# Side-chain replacements in a minibinder for toxin YoeB

The target is the bacterial toxin YoeB.

Target sequence: MNPNNTLSLKFDDNAWEDYLFWQKTDKQTLKRINELIKNARRTPFEGIGKPEPLKGELAGFWSRRIDREHRLVYTVEDDTLVLAACRYHYQ

Starting minibinder sequence: SYEEEVAEELRELIAREIREAIEEYRGKNPRAARVLEEVYEYVERAEKLPPELAREMEEVAEDDVDLDRIQDFVEAFLGGASIPVMESLIDQLQ

A model of the two together, with the target as the first chain:
């Protein structure tokens, strides 16, 4: 149970591998990712990182900007924020 | 009103982040420090950035994740973030 209307958090396999990459290689980017996740868990469709809905095959997913090159990609299922990626930029 | 109190608290926290960045970047990226000094003035007045200043901020933040983060907080605040977003950001910045 997550107090204050905060979603639970789940990493898909790819998102977890991306997260481990940042943990090993770039603490500043990891800190940014953590801030985006924290905000998305409370307000999944608005907030920092310029959240936007994705289209096409990724319909139902959302994207937030980590930096120029990288995006946090996620969806909401039930009461859970499900992370799909946090490295690279979808096309 | 509650909204005004929350907005003022967030403004103060964002202003602190900018002041710290100005000091950090003064020797490291003087152009960024000068741009941040201008941005600071607008945050202090709670006024939207002029288009030219917004472009300069985007340019200095282009390849710097910490400056990109500051730009994002500034844009969220000056762009009229909702109360839940502001509350979340206050919790993150404290």
């Amino acid at each position: 149970m997550n107090p204050n209307n905060t979603l639970s958090l789940k990493f898909d396999d790819n998102a977890w591998e991306d997260y481990l990459f940042w943990q090993k290689t770039d603490k500043q980017t990891l800190k940014r990712i953590n801030e985006l996740i924290k905000n998305a868990r409370r307000t999944p469709f608005e907030g920092i990182g310029k959240p936007e809905p994705l289209k096409g095959e990724l319909a139902g997913f959302w994207s937030r900007r980590i930096d120029r090159e990288h995006r946090l990609v996620y969806t909401v299922e039930d009461d859970t924020l499900v992370l799909a990626a946090c490295r690279y930029h979808y096309q | 009103s509650y909204e005004e109190e929350v907005a003022e608290e967030l403004r103060e926290l964002i202003a602190r982040e900018i002041r710290e960045a100005i000091e950090e970047y003064r020797g490291k990226n003087p152009r960024a420090a000068r741009v941040l000094e201008e941005v600071y003035e607008y945050v202090e007045r709670a006024e939207k950035l002029p288009p030219e200043l917004a472009r300069e901020m985007e340019e200095v933040a282009e390849d710097d994740v910490d400056l990109d983060r500051i730009q994002d907080f500034v844009e969220a605040f000056l762009g009229g973030a909702s109360i839940p977003v502001m509350e979340s950001l206050i919790d993150q910045l404290q």

Every structure and every effect on binding described here is computed, not measured.

Variant 1. Problem: Is a binder carrying E62L and D91L stronger than the starting design? Solution: No, it is predicted to be weaker. Binder E62 and D91 form salt bridges with target R68 and R42, respectively. L62 still rests against its arginine, while L91 hardly reaches its own, and neither offers a charge. Losing the bridges probably explains the decline, though the cost cannot be divided between the two replacements. The starting design stays.

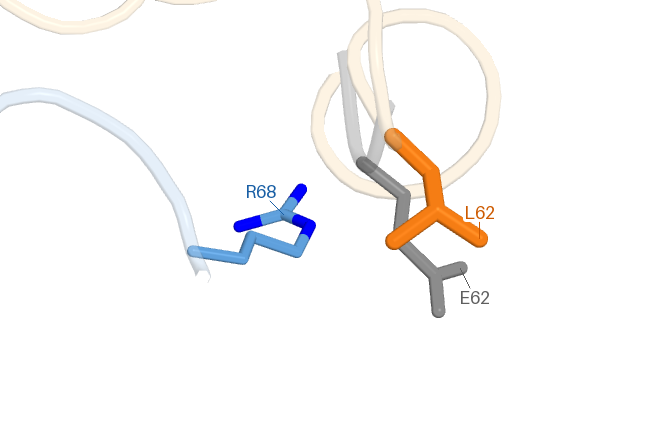
Binder E62L beside target R68, with the old side chain in gray, the new one in orange and the target in blue. Throughout, dashed lines are the polar contacts of just the one model drawn; a bond that most other predictions lack is treated as absent in the text.

Variant 2. Problem: Assume F73Y is introduced. Is binding predicted to drop? Solution: No, it is predicted to stay about level. In the binder's helix 4, F73 lies against target I48. Tyrosine instead leans on target E35 and hydrogen bonds to it, while binder S88 and Q92 pick up contacts with target R42 and N39. These gains may simply offset the lost hydrophobic contact, and the variant is set aside.

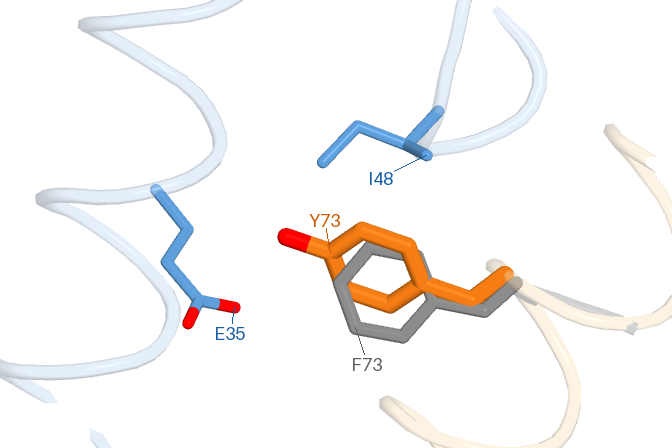
Binder F73Y with target E35 and I48.

Variant 3. Problem: Plainly put, does D68I help or harm binding? Solution: It is predicted to help. Binder D68, in helix 4, forms a salt bridge with target R65, whereas isoleucine settles against target D67. The arginine finds other binder partners, pairing with E58 and D72 and hydrogen bonding to Q71, although D72 stops packing against target R32. The likely lesson is that a salt bridge can be traded for packing when neighbors can satisfy the charge. This becomes the best design so far.

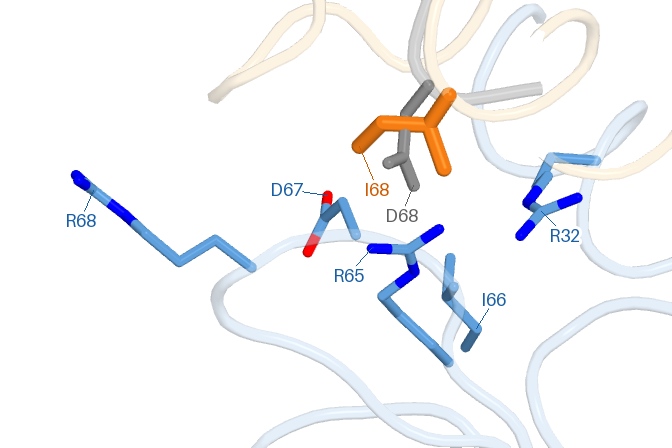
Binder D68I with target R32, R65, I66, D67 and R68.

Variant 4. Problem: Would you expect E75Q to help the binder engage YoeB? Solution: No, predicted engagement is essentially unaffected. In the best design so far, E75 on helix 4 only grazes target K50, and glutamine does the same. Binder Q71 and D72 lose their links to target R65 at no evident cost. Such a marginal contact with the lysine apparently does not need a negative charge. The binder keeps E75.

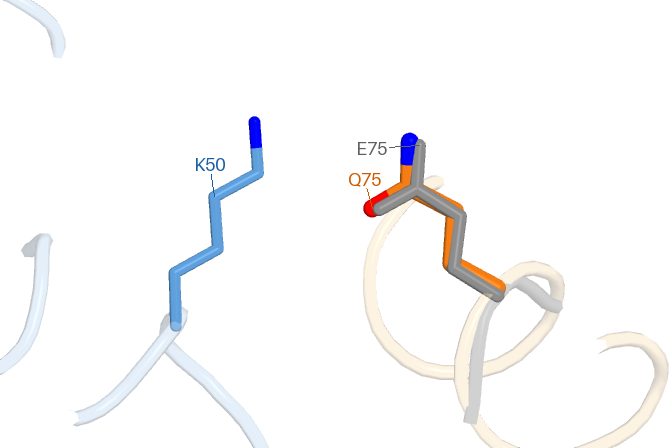
Binder E75Q beside target K50.

Variant 5. Problem: How should a variant with E75K and Q92E rank against the best design so far? Solution: Below it in predicted binding. Binder K75 puts a positive charge near target K50. In helix 5, Q92 hydrogen bonds to the backbone of target E35; glutamate loses that bond and brings like charges together, despite gaining a salt bridge to target K38. Binder Q71 and D72 also let go of target R65. Repulsion at either replaced position could be responsible, and both replacements are dropped.

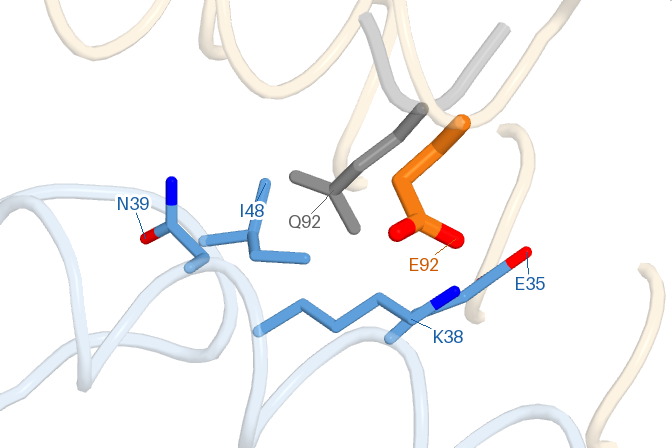
Binder Q92E with target E35, K38, N39 and I48.

Variant 6. Problem: Is the D72Y variant a stronger binder than the best design so far? Solution: No, it is predicted to be far weaker. From helix 4, D72 forms salt bridges with target R32 and R65, touches target I48 and hydrogen bonds to the backbone of target G49. A small, negative carboxylate suits this meeting of arginines and exposed backbone, and a bulky neutral ring presumably does not. The variant cannot be placed reliably on YoeB, so its contacts are unknown. D72 stays.

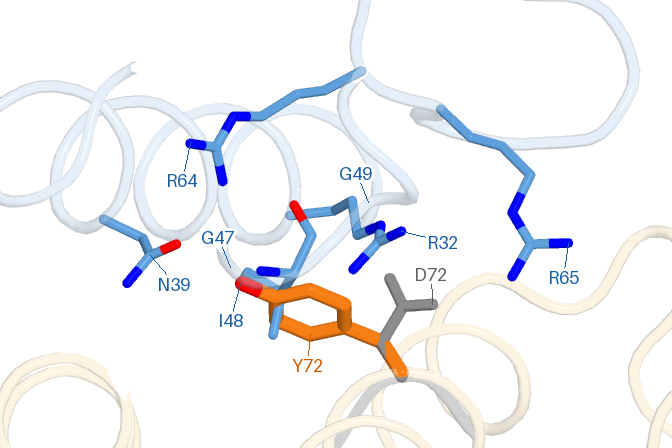
Binder D72Y, overlaid on the earlier design's pose, with target residues including R32, I48, G49 and R65.

Variant 7. Problem: Suppose the binder carries V65E. Is binding predicted to fall? Solution: Yes, the predicted fall is steep. Binder V65, in helix 4, nestles against Q28 and R32 on a target helix. Glutamate instead touches and hydrogen bonds to target T29, with its charge close to target D26 and D67. Lost packing and acidic neighbors probably outweigh both that bond and a new salt bridge from binder E58 to target K50. The valine is retained.

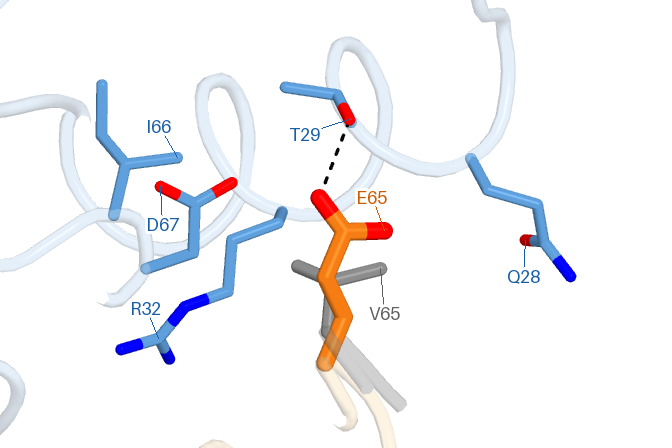
Binder V65E with target Q28, T29, R32, I66 and D67.

Variant 8. Problem: Does A76E help or harm binding? Solution: It helps, according to the prediction. Binder A76, in helix 4, has no consistent contact with YoeB. The longer glutamate reaches a target loop and lies against its G47 and I48. No salt bridge appears, so the benefit seems to come from covering more surface, something the carbon atoms of a charged side chain can do. A76E joins D68I in the best design so far.

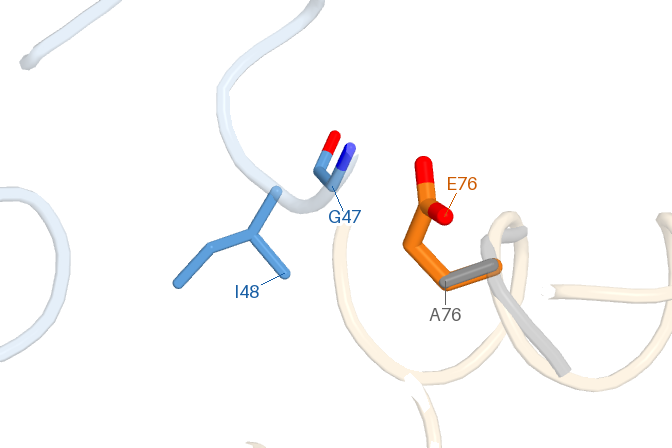
Binder A76E beside target G47 and I48.

Variant 9. Problem: Would you expect V65D and P84M together to improve engagement? Solution: No, they are predicted to hinder it severely. Binder V65 packs against target Q28 and R32, while P84, in helix 5, only brushes target T43. The variant yields no trustworthy arrangement of the complex. An acid at binder position 65 may be unwelcome, as with V65E, but removing the proline could also matter. Neither replacement is kept.

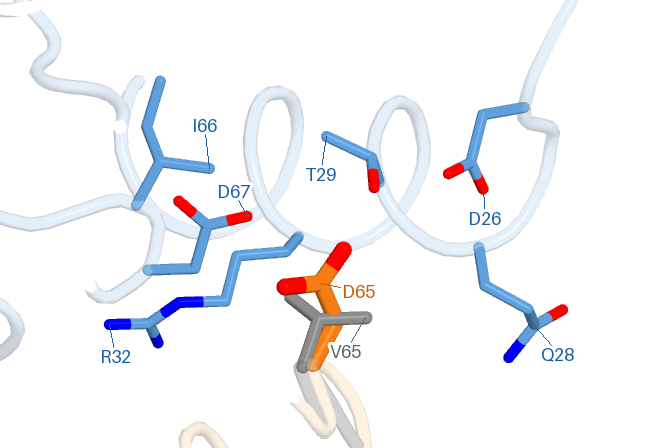
Binder V65D, overlaid on the earlier design's pose, with target D26, Q28, T29, R32, I66 and D67.

Variant 10. Problem: Where does D66T rank against the best design so far? Solution: About level with it in predicted binding. Binder D66, in helix 4, hydrogen bonds to target Q28, and threonine does too. Binder R69 loses its packing against target E35 with little apparent effect. A neutral polar group seems to serve as well as aspartate here, and the best design so far is unchanged.

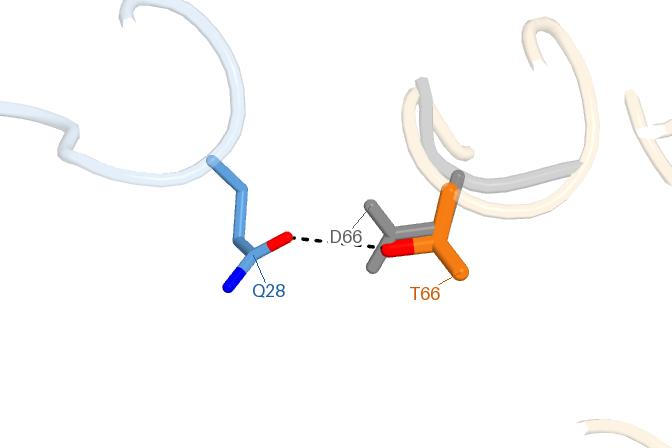
Binder D66T beside target Q28.

Variant 11. Problem: Do F73Y and Q92A make a stronger binder than the best design so far? Solution: Yes, it is predicted to be stronger. Binder Y73 hydrogen bonds to and packs against target E35, this time keeping the ring's contact with target I48. Binder A92 also rests on E35, giving up glutamine's bond to that residue's backbone and its contact with target K38. Elsewhere, binder V65 and D66 gain packing against target T29 and Q28, while binder R69 loses packing against target E35 and binder S82 loses its bond to target E46. The small alanine may give tyrosine room, but the binder has also changed since F73Y was tried alone, so neither replacement can claim the credit. Both are carried forward.

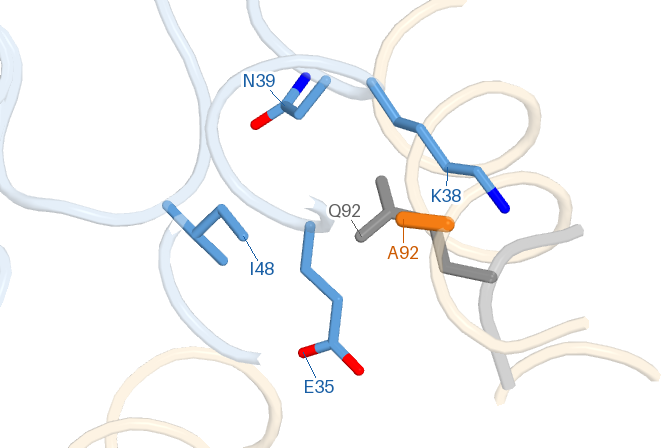
Binder Q92A with target E35, K38, N39 and I48.

Variant 12. Problem: Assume D72K and E76V are introduced. Is binding expected to drop? Solution: Yes, a large drop is predicted. Binder D72 ties target R32 to the loop bearing I48 and G49, and binder E76 lies along the same loop. Lysine would face the arginine with a like charge, and valine may be too short to replace glutamate's packing. With no dependable model of the complex, both explanations are tentative. The two acids stay.

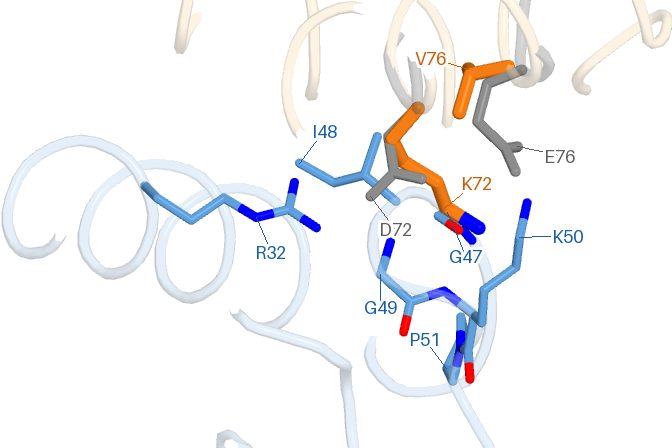
Binder D72K and E76V, overlaid on the earlier design's pose, with target R32 and G47 through P51.

Variant 13. Problem: In plain terms, does D72R help or harm? Solution: It greatly harms predicted binding. Here the charge at binder position 72 is reversed with nothing else changed. Arginine cannot reproduce aspartate's salt bridge to target R32 and is probably too long for the spot beside target G49, although its actual placement is uncertain. The variant is discarded.

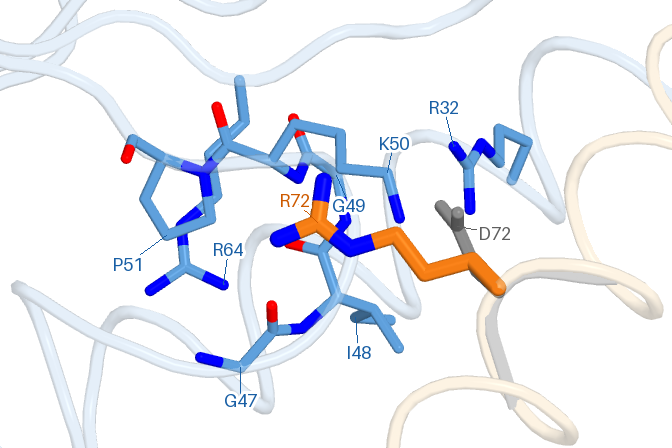
Binder D72R, overlaid on the earlier design's pose, with target R32, G47 through P51, and R64.

Variant 14. Problem: Would you expect D72Q with S88Y to help the binder engage its target? Solution: No, predicted engagement is much poorer. Glutamine keeps binder position 72 polar but removes the charge that pairs with target R32. In helix 5, binder S88 hydrogen bonds to the side chain and backbone of target N39 and touches target R42, a close fit that tyrosine could crowd. No reliable binding geometry emerges, and either replacement might be responsible. Both are left behind.

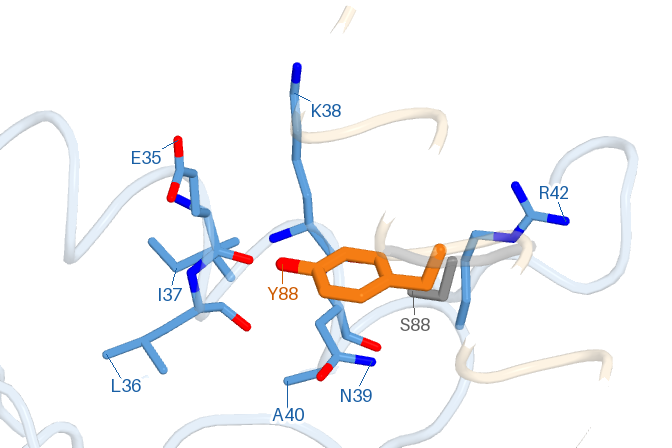
Binder S88Y, overlaid on the earlier design's pose, with target E35 through A40 and R42.

Variant 15. Problem: How should D66E rank against the best design so far? Solution: Above it in predicted binding. Binder D66 touches and hydrogen bonds to target Q28, yet glutamate only skims target Q28 and K31. Binder R69 does regain its packing against target E35, but the contacts do not clearly explain the gain. Glutamate's greater preference for helices may steady helix 4. D66E is carried forward.

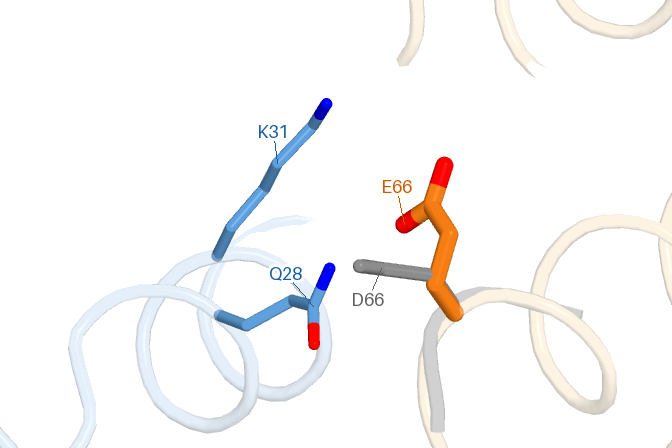
Binder D66E with target Q28 and K31.

Variant 16. Problem: Does the D63W variant bind more strongly than the best design so far? Solution: No, the two are predicted to be roughly equivalent. Binder D63, in the loop before helix 4, forms a salt bridge with target R68. Tryptophan lies against that arginine instead. Aromatic rings are good partners for arginine, so one favorable contact plausibly substitutes for another. The binder keeps D63.

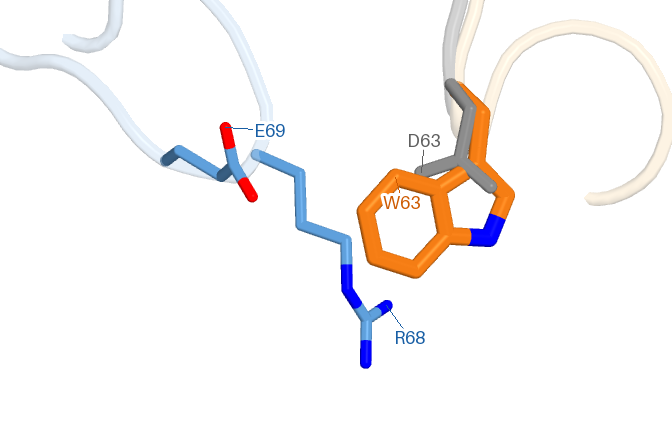
Binder D63W with target R68 and E69.

Variant 17. Problem: Suppose L93H is introduced. Is binding predicted to decline? Solution: Yes, it is predicted to decline sharply. Leucine and histidine alike scarcely reach target E35 from helix 5, so direct contact does not explain the loss. Binder A92 gains packing against target K38, but binder V65 and Y73 lose theirs against target D67 and E35. The leucine may support the binder's own helix packing in a way the more polar histidine cannot. L93 stays.

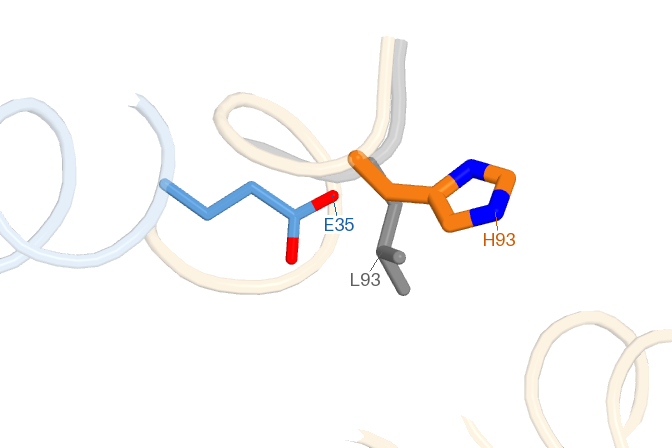
Binder L93H beside target E35.

Variant 18. Problem: Does D72Y help or harm when made in the best design so far, which now includes E66, Y73, E76 and A92? Solution: It again does great harm to predicted binding. Binder D72 bridges target R32 and R65 while contacting target I48 and the backbone of G49. With tyrosine, the binder has no credible placement on YoeB. The intervening gains apparently cannot cover for this aspartate, and it remains.

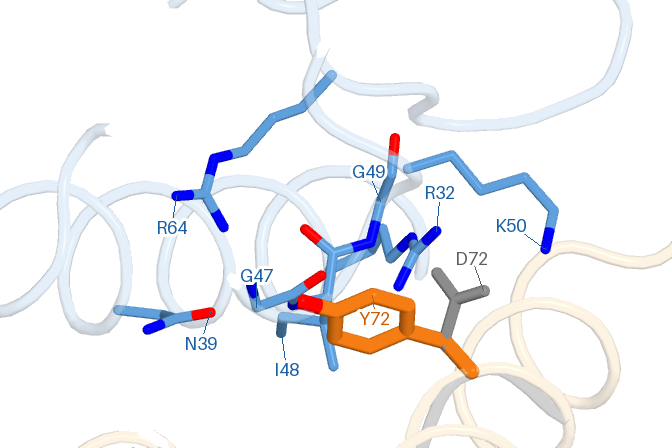
Binder D72Y, overlaid on the earlier design's pose, with target R32, N39, G47 through K50, and R64.

The best design overall is variant 15, which carries D66E, D68I, F73Y, A76E and Q92A. Its predicted binding is far better than that of the starting design, and its interface is modelled with confidence.

Final sequence: SYEEEVAEELRELIAREIREAIEEYRGKNPRAARVLEEVYEYVERAEKLPPELAREMEEVAEDDVELIRIQDYVEEFLGGASIPVMESLIDALQ

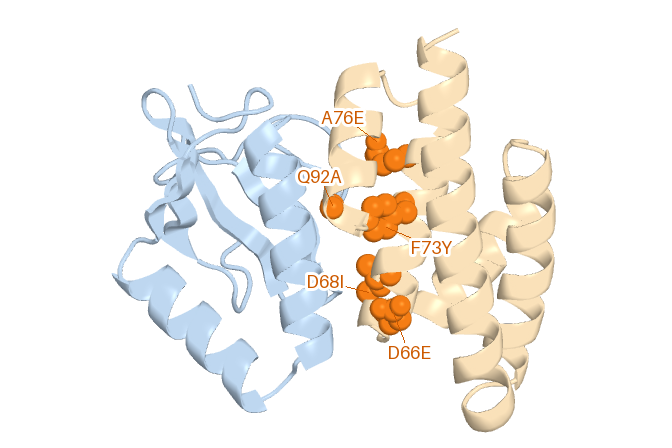
The final complex, with YoeB in pale blue, the binder in pale orange and the side chains that differ from the start as orange spheres.

So what does YoeB want from a binder? The predictions favor an interface carried by helices 4 and 5, with aspartate at binder position 72 meeting target R32, R65 and the backbone of G49. They favor hydrophobic side chains nearby: valine at binder position 65 against target Q28 and R32, and isoleucine at 68 against target D67. Glutamate at binder position 76 supplies the reach to cover target G47 and I48. Tyrosine at 73 and alanine at 92 are favored as a pair around target E35.

Around this center, the predictions favor keeping the binder's polar partners: E62 for target R68, R69 for target E35, a small S88 for target N39, and D91 near target K38 and R42, though none of these is tested alone. They also prefer glutamate at binder position 66 and leucine at 93, possibly for the sake of the binder's own fold. There is some latitude at 63, which accepts tryptophan, and at 75, which accepts glutamine.

The predictions argue most strongly against a bulky or positive side chain at binder position 72, an acid at 65 and histidine at 93. Less decisively, they discourage placing like charges beside target K50 and E35, or exchanging the binder's acids at 62 and 91 for leucines.